The target was a bacterial DUF4258 domain-containing protein.

Target sequence: MTRIIYTVHAKERMAVRGITDQMVHEALEVPDERGIGYGSRTLAYRRFAQGRIKVVYVEEKEQIVVITVMWED

Starting antibody Fv, numbered sequentially along each chain: VH: EVQLVESGGGLVKPGGSLRLSCAASGYTTNPYAIHWVRQAPGKGLEWIGYIAVNNGLKHYNEKFKTRFTISVDKAKNSAYLQMNSLRAEDTAVYYCTRDSQSLDGLAYWGQGTLVTVSS VL: DIQMTQSPSSLSASVGDRVTITCRASEDIYLILAWYQQKPGKVPKLLIYDAASLQTGVPSRFSGTGSGTDYTLTISSLQPEDVATYFCQQSFDSPYTFGQGTKLEIK

All structures and binding outcomes described here were predicted by computation, and none was measured experimentally.

## Candidate 1

Heavy-chain Pro31Tyr came out ahead of the starting design in the prediction and became the baseline. In CDR-H1, proline had rested against target Arg17, whereas tyrosine also reached Gly18 and Trp71. Heavy-chain Asn54 gained hydrogen bonds to the target backbone at Ala15 and Val16, so release from proline's constraints may have mattered as much as the aromatic ring.

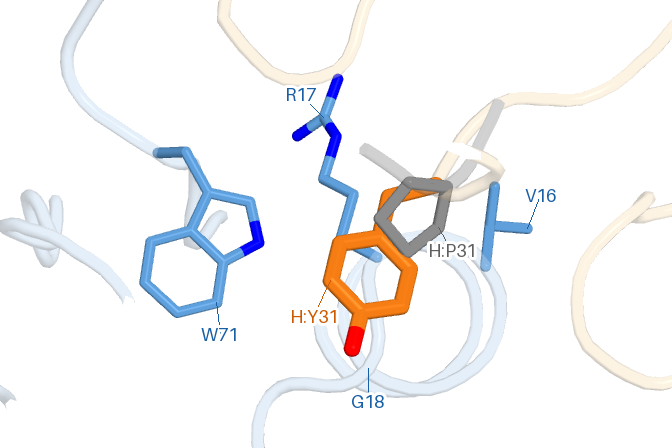
Heavy-chain Pro31Tyr near target Arg17, Gly18 and Trp71, with the old side chain gray, the new orange and target residues blue. Throughout, dashed lines are the polar contacts of just the one model drawn; the text goes by what most predictions agree on, which may be fewer bonds.

## Candidate 2

Heavy-chain Tyr31Thr/Asp104His with light-chain Phe92His was a far poorer predicted binder. Heavy-chain Thr31 lost target Gly18 and Trp71, and His104 gave up the salt bridge to target Arg17. Light-chain His92 exchanged packing against target Thr7 and His9 for a backbone hydrogen bond to the latter. No single mutation could be blamed.

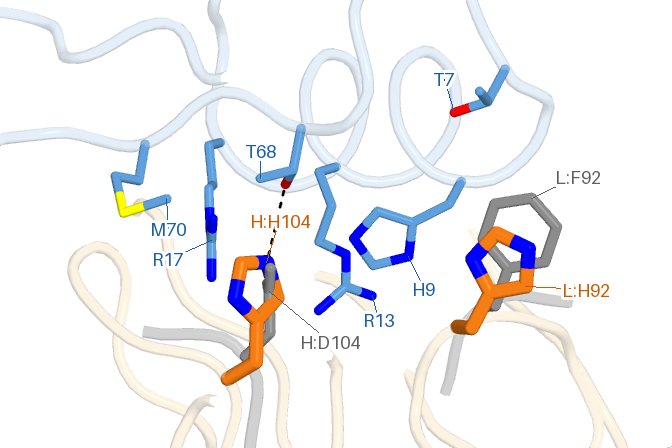
Heavy-chain Asp104His and light-chain Phe92His near target Thr7, His9 and Arg17.

## Candidate 3

Light-chain Tyr30Arg gave a better predicted binder and was carried forward. This CDR-L1 residue kept its backbone hydrogen bond to target Arg41 and its contact with Ile67, while adding a salt bridge to Glu60. Either the charge or the replacement of a rigid ring by a flexible chain could have helped.

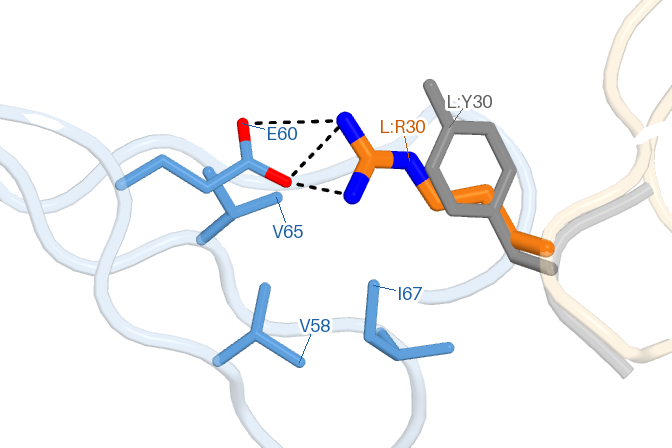
Light-chain Tyr30Arg near target Glu60 and Ile67.

## Candidate 4

Heavy-chain Ser102Asp with light-chain Ser91Lys/Tyr96Gln fell far behind in the prediction. Heavy-chain Asp102 lost serine's hydrogen bond to target Asp73, which a carboxylate would plausibly repel. Light-chain Gln96 lost tyrosine's bond to target Glu12, although Lys91 preserved a backbone bond to target His9.

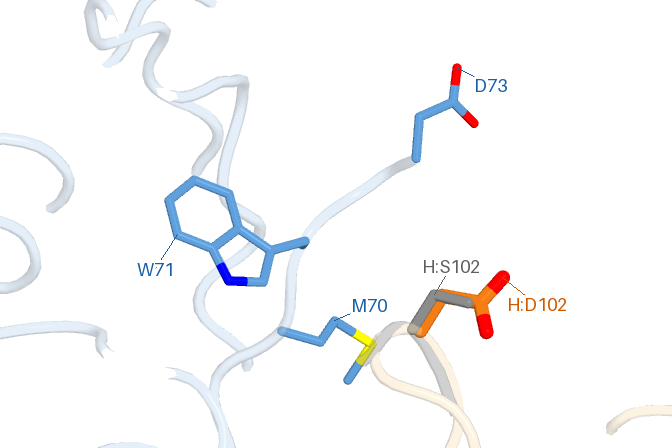
Heavy-chain Ser102Asp near target Trp71 and Asp73.

## Candidate 5

Light-chain Leu31Gly left predicted binding about unchanged and was not kept. Leucine's packing against target Tyr38 and Arg41 largely disappeared, but light-chain Ala51 settled against Tyr38, perhaps compensating.

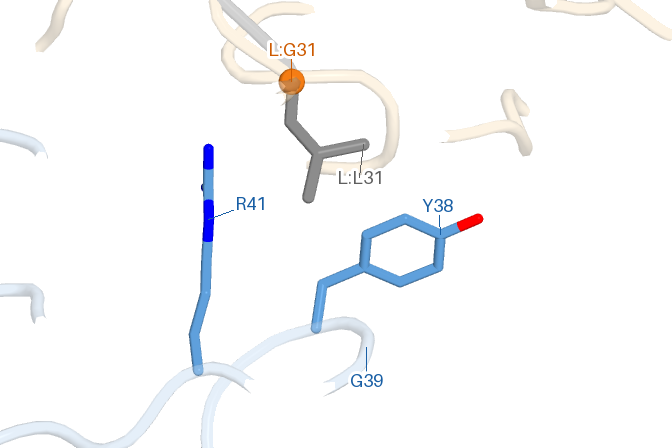
Light-chain Leu31Gly near target Tyr38 and Arg41.

## Candidate 6

The prediction placed heavy-chain Ala52Tyr far behind the baseline. Alanine in CDR-H2 had touched target Val16, and tyrosine added contact with Ala15 and a hydrogen bond to the Glu12 backbone. However, heavy-chain Asn54 and Asn55 lost their bonds to the target Ala15 backbone, and heavy-chain Tyr31 lost target Trp71. The bulky ring probably displaced its neighbours from the target.

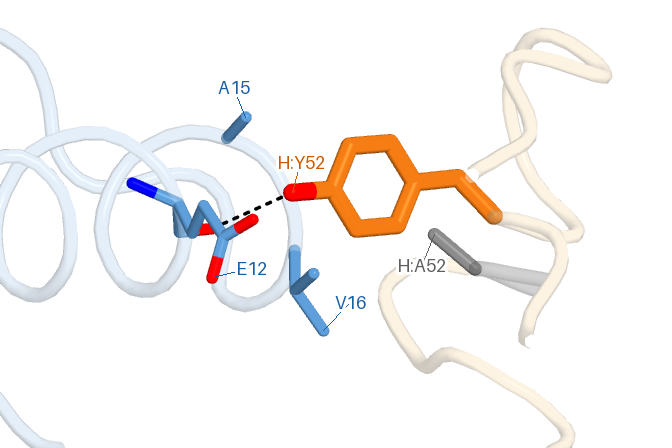
Heavy-chain Ala52Tyr near target Glu12, Ala15 and Val16.

## Candidate 7

Light-chain Ile32Arg was roughly level in the prediction, and the baseline stood. Arginine lay against target His9 and Ile67 as isoleucine had, suggesting that its aliphatic stem supplied a similar surface.

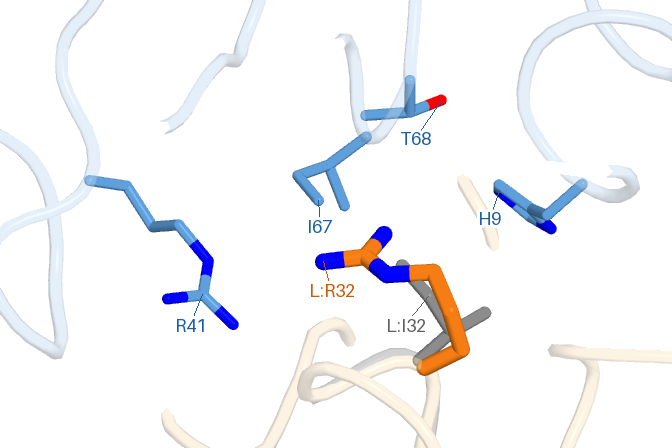
Light-chain Ile32Arg near target His9 and Ile67.

## Candidate 8

Heavy-chain Lys58Thr made no appreciable difference to predicted binding and was set aside. Neither residue at this CDR-H2 position engaged the target consistently, which probably explained the indifference.

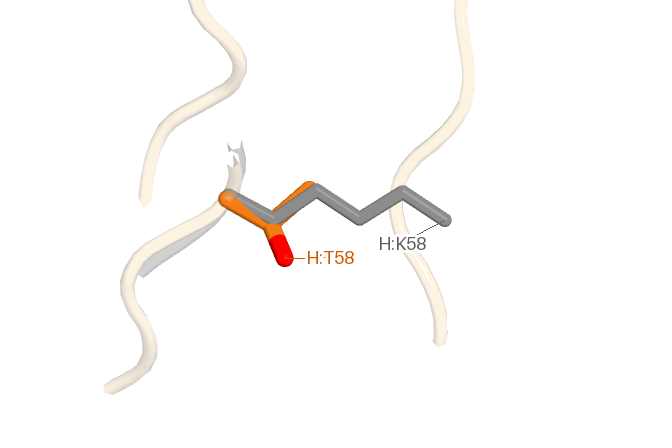
Heavy-chain Lys58Thr, with no target residue close enough to draw.

## Candidate 9

Heavy-chain Tyr31Asn about matched the baseline in the prediction, so tyrosine stayed. Asparagine lost target Gly18 and Trp71 but remained against Arg17 and hydrogen-bonded to its backbone, while heavy-chain Ala33 gained contact with target Val16. These gains apparently offset the missing ring.

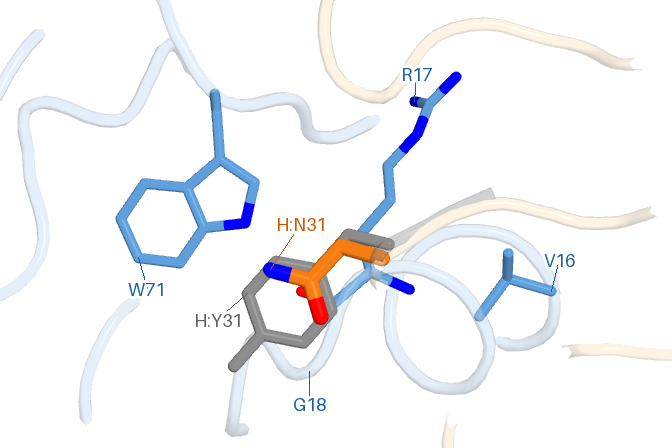
Heavy-chain Tyr31Asn near target Arg17, Gly18 and Trp71.

## Candidate 10

Light-chain Arg30Asp was a poorer predicted binder. It traded the salt bridge with target Glu60 for one with Arg41, keeping the backbone bond and the Ile67 contact. Placing a carboxylate near acidic Glu60 and nonpolar Ile67 may have cost more than the new pairing returned.

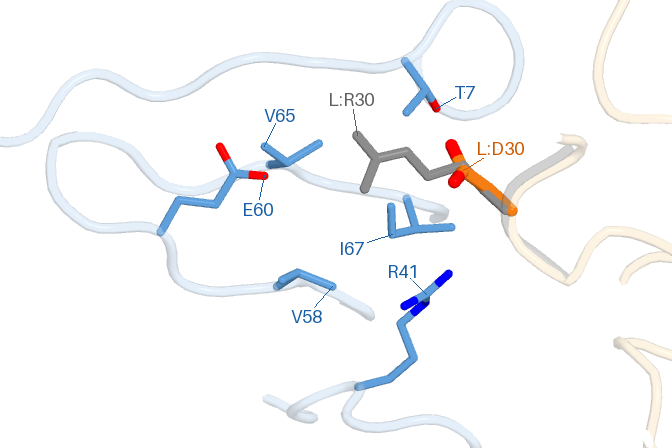
Light-chain Arg30Asp near target Arg41, Glu60 and Ile67.

## Candidate 11

With heavy-chain Asp104Pro, the design came out far behind in the prediction. This CDR-H3 aspartate had hydrogen-bonded to target His9 and Thr68 and paired with Arg17; proline merely grazed Arg17. Heavy-chain Tyr50, Asn54 and Gln101 also lost hydrogen bonds, although light-chain Asp50 gained a salt bridge to target Arg41. Proline, which lacks a polar side chain and restricts the backbone, probably disrupted the wider network.

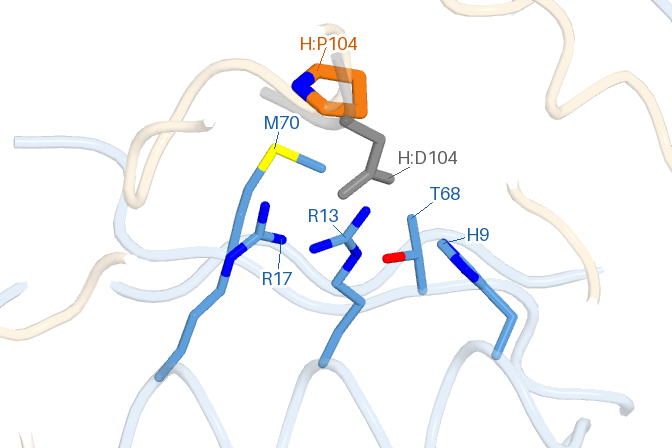
Heavy-chain Asp104Pro near target His9, Arg17 and Thr68.

## Candidate 12

Heavy-chain Tyr31Asn/Tyr50Ile/Ser102Thr produced a much poorer predicted binder. Ile50 lost tyrosine's hydrogen bond to target Glu12 and its packing against target Val16, and Thr102 lost the bond to target Asp73. Because Tyr31Asn alone had been neutral, with the same contacts, the other two mutations were the likelier causes.

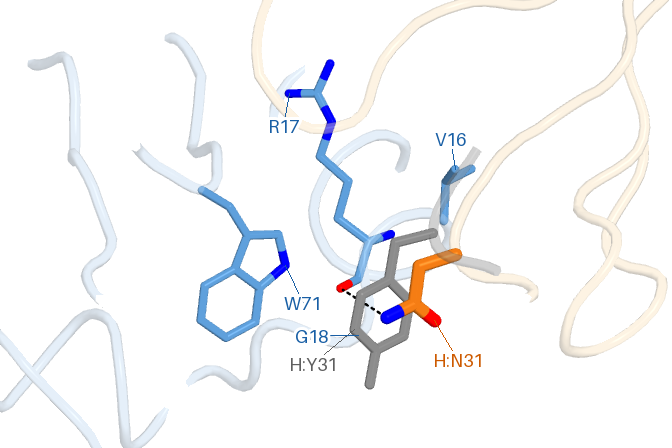
Heavy-chain Tyr31Asn near target Val16, Arg17 and Trp71.

## Candidate 13

Light-chain Arg30Leu came out about even in the prediction, and arginine was retained. Leucine kept the backbone bond to target Arg41 and the packing against Ile67 without pairing with Glu60. The salt bridge therefore seemed dispensable when an aliphatic side chain occupied the site.

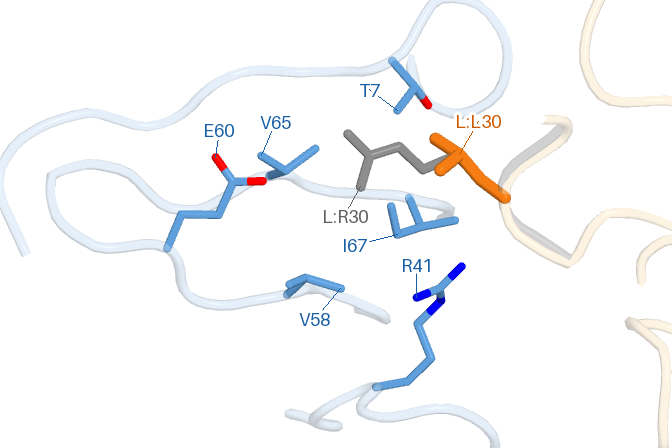
Light-chain Arg30Leu near target Arg41, Glu60 and Ile67.

## Candidate 14

Heavy-chain Asn55Met with light-chain Arg30Asn/Ile32Leu finished behind in the prediction. Heavy-chain Met55 replaced a hydrogen bond to the target Ala15 backbone with packing, and heavy-chain Tyr31 lost target Trp71. Light-chain Asn30 only brushed target Arg41 and Ile67, whereas Leu32 preserved isoleucine's contacts. The losses at positions 55 and 30 were plausible causes, but neither was isolated.

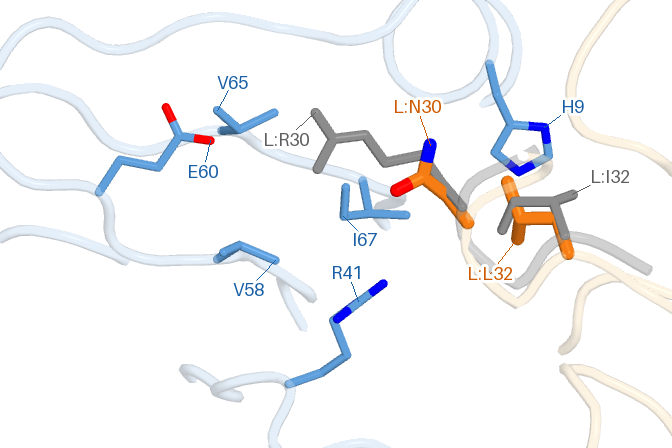
Light-chain Arg30Asn/Ile32Leu near target His9, Arg41 and Ile67.

## Candidate 15

Heavy-chain Asn30Arg/Leu103Phe/Asp104Asn was a better predicted binder and became the baseline. Asn104 kept the hydrogen bonds to target His9 and Thr68 and replaced the salt bridge to target Arg17 with a hydrogen bond. Phe103 retained a backbone bond to that arginine, and position 30 remained peripheral. Elsewhere, heavy-chain Tyr50 and His59 engaged target Glu12 further, heavy-chain Ser102 bonded to the target Trp71 backbone, and light-chain Asp93 no longer sat near the like-charged Glu12. These changes may have outweighed a bond lost by heavy-chain Asn54, although no mutation could be credited alone.

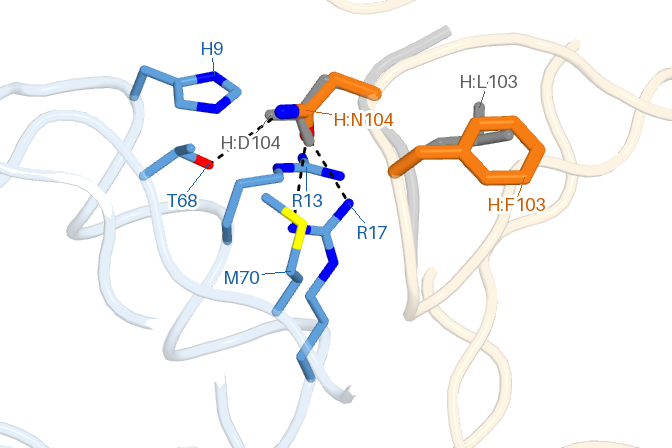
Heavy-chain Leu103Phe/Asp104Asn near target His9, Arg17 and Thr68.

## Candidate 16

Heavy-chain Tyr50Gln/Gln101Leu with light-chain Ala51Met dropped far behind in the prediction. Heavy-chain Gln50 still hydrogen-bonded to target Glu12 and Arg13 but lacked the ring's packing against Glu12 and Val16. Heavy-chain Leu101 kept only its backbone bond to target Trp71, losing Arg17 and Asp73. Light-chain Met51 pressed against target Tyr38, while light-chain Gly66 lost its bond to that residue. Both packing and polar losses probably contributed.

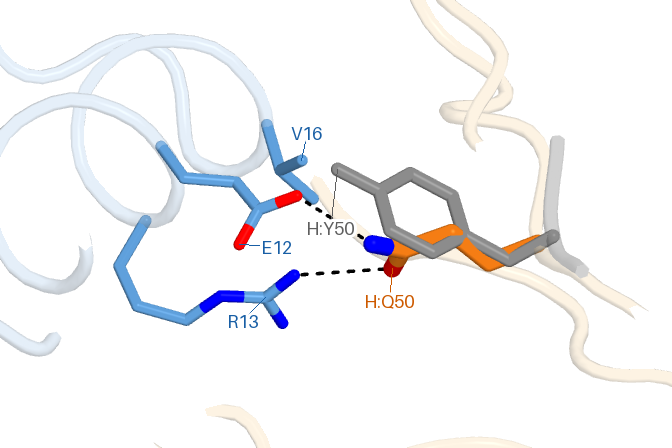
Heavy-chain Tyr50Gln near target Glu12, Arg13 and Val16.

## Candidate 17

Heavy-chain Tyr31Gln/His59Lys/Ser100Trp yielded a poorer predicted binder. Gln31 lost target Gly18 and Trp71, Lys59 lost the hydrogen bond to target Glu12, and Trp100 added nothing to serine's backbone bond. Hydrogen bonds to target Arg13 and Asp73 also disappeared elsewhere. New contacts from heavy-chain Arg30 to target Gln50, Trp71 and Asp73 apparently did not compensate.

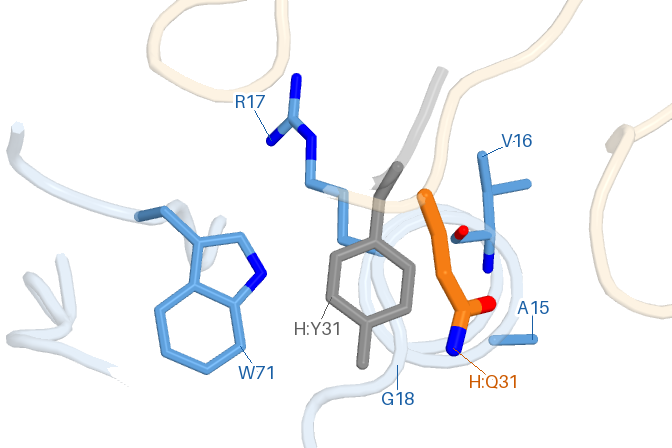
Heavy-chain Tyr31Gln near target Arg17, Gly18 and Trp71.

## Design principles

Candidate 15 was the best design and a far better predicted binder than the start, with a confidently modelled interface. It carried heavy-chain Asn30Arg/Pro31Tyr/Leu103Phe/Asp104Asn and light-chain Tyr30Arg.

Final sequence: VH: EVQLVESGGGLVKPGGSLRLSCAASGYTTRYYAIHWVRQAPGKGLEWIGYIAVNNGLKHYNEKFKTRFTISVDKAKNSAYLQMNSLRAEDTAVYYCTRDSQSFNGLAYWGQGTLVTVSS VL: DIQMTQSPSSLSASVGDRVTITCRASEDIRLILAWYQQKPGKVPKLLIYDAASLQTGVPSRFSGTGSGTDYTLTISSLQPEDVATYFCQQSFDSPYTFGQGTKLEIK

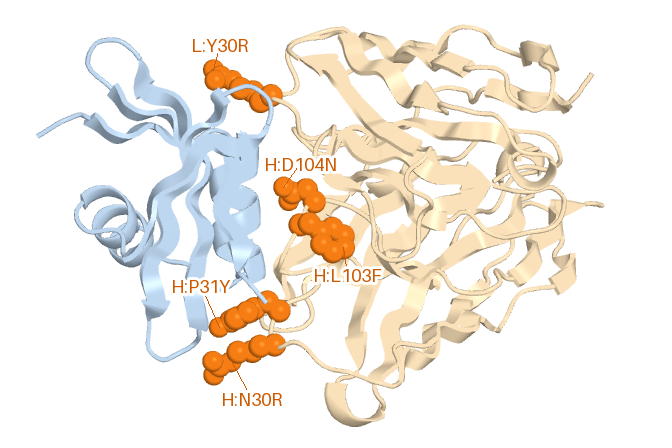
The final complex, with the target pale blue, the binder pale orange and side chains differing from the start as orange spheres.

Along the target helix, the predictions favored a heavy chain with tyrosine at 50 to combine packing and hydrogen bonding, a small residue at 52 against target Val16, and hydrogen-bonding side chains at 55 and 59. Heavy-chain position 31 did better with tyrosine or asparagine than with proline. In CDR-H3, they favored asparagine or aspartate at 104 to link target His9, Arg17 and Thr68, with Gln101 and Ser102 facing target Trp71 and Asp73. The evidence for positions 50, 55, 59, 101 and 102 came only from combined mutations.

In the light chain, the predictions favored arginine or leucine at 30 against target Ile67 and, less certainly, aromatic residues at 92 and 96. Light-chain positions 31 and 32 and heavy-chain position 58 tolerated the single mutations tried. The predictions argued against aspartate at light-chain 30, proline at heavy-chain 104 and a bulky ring at heavy-chain 52, even though each created a new contact.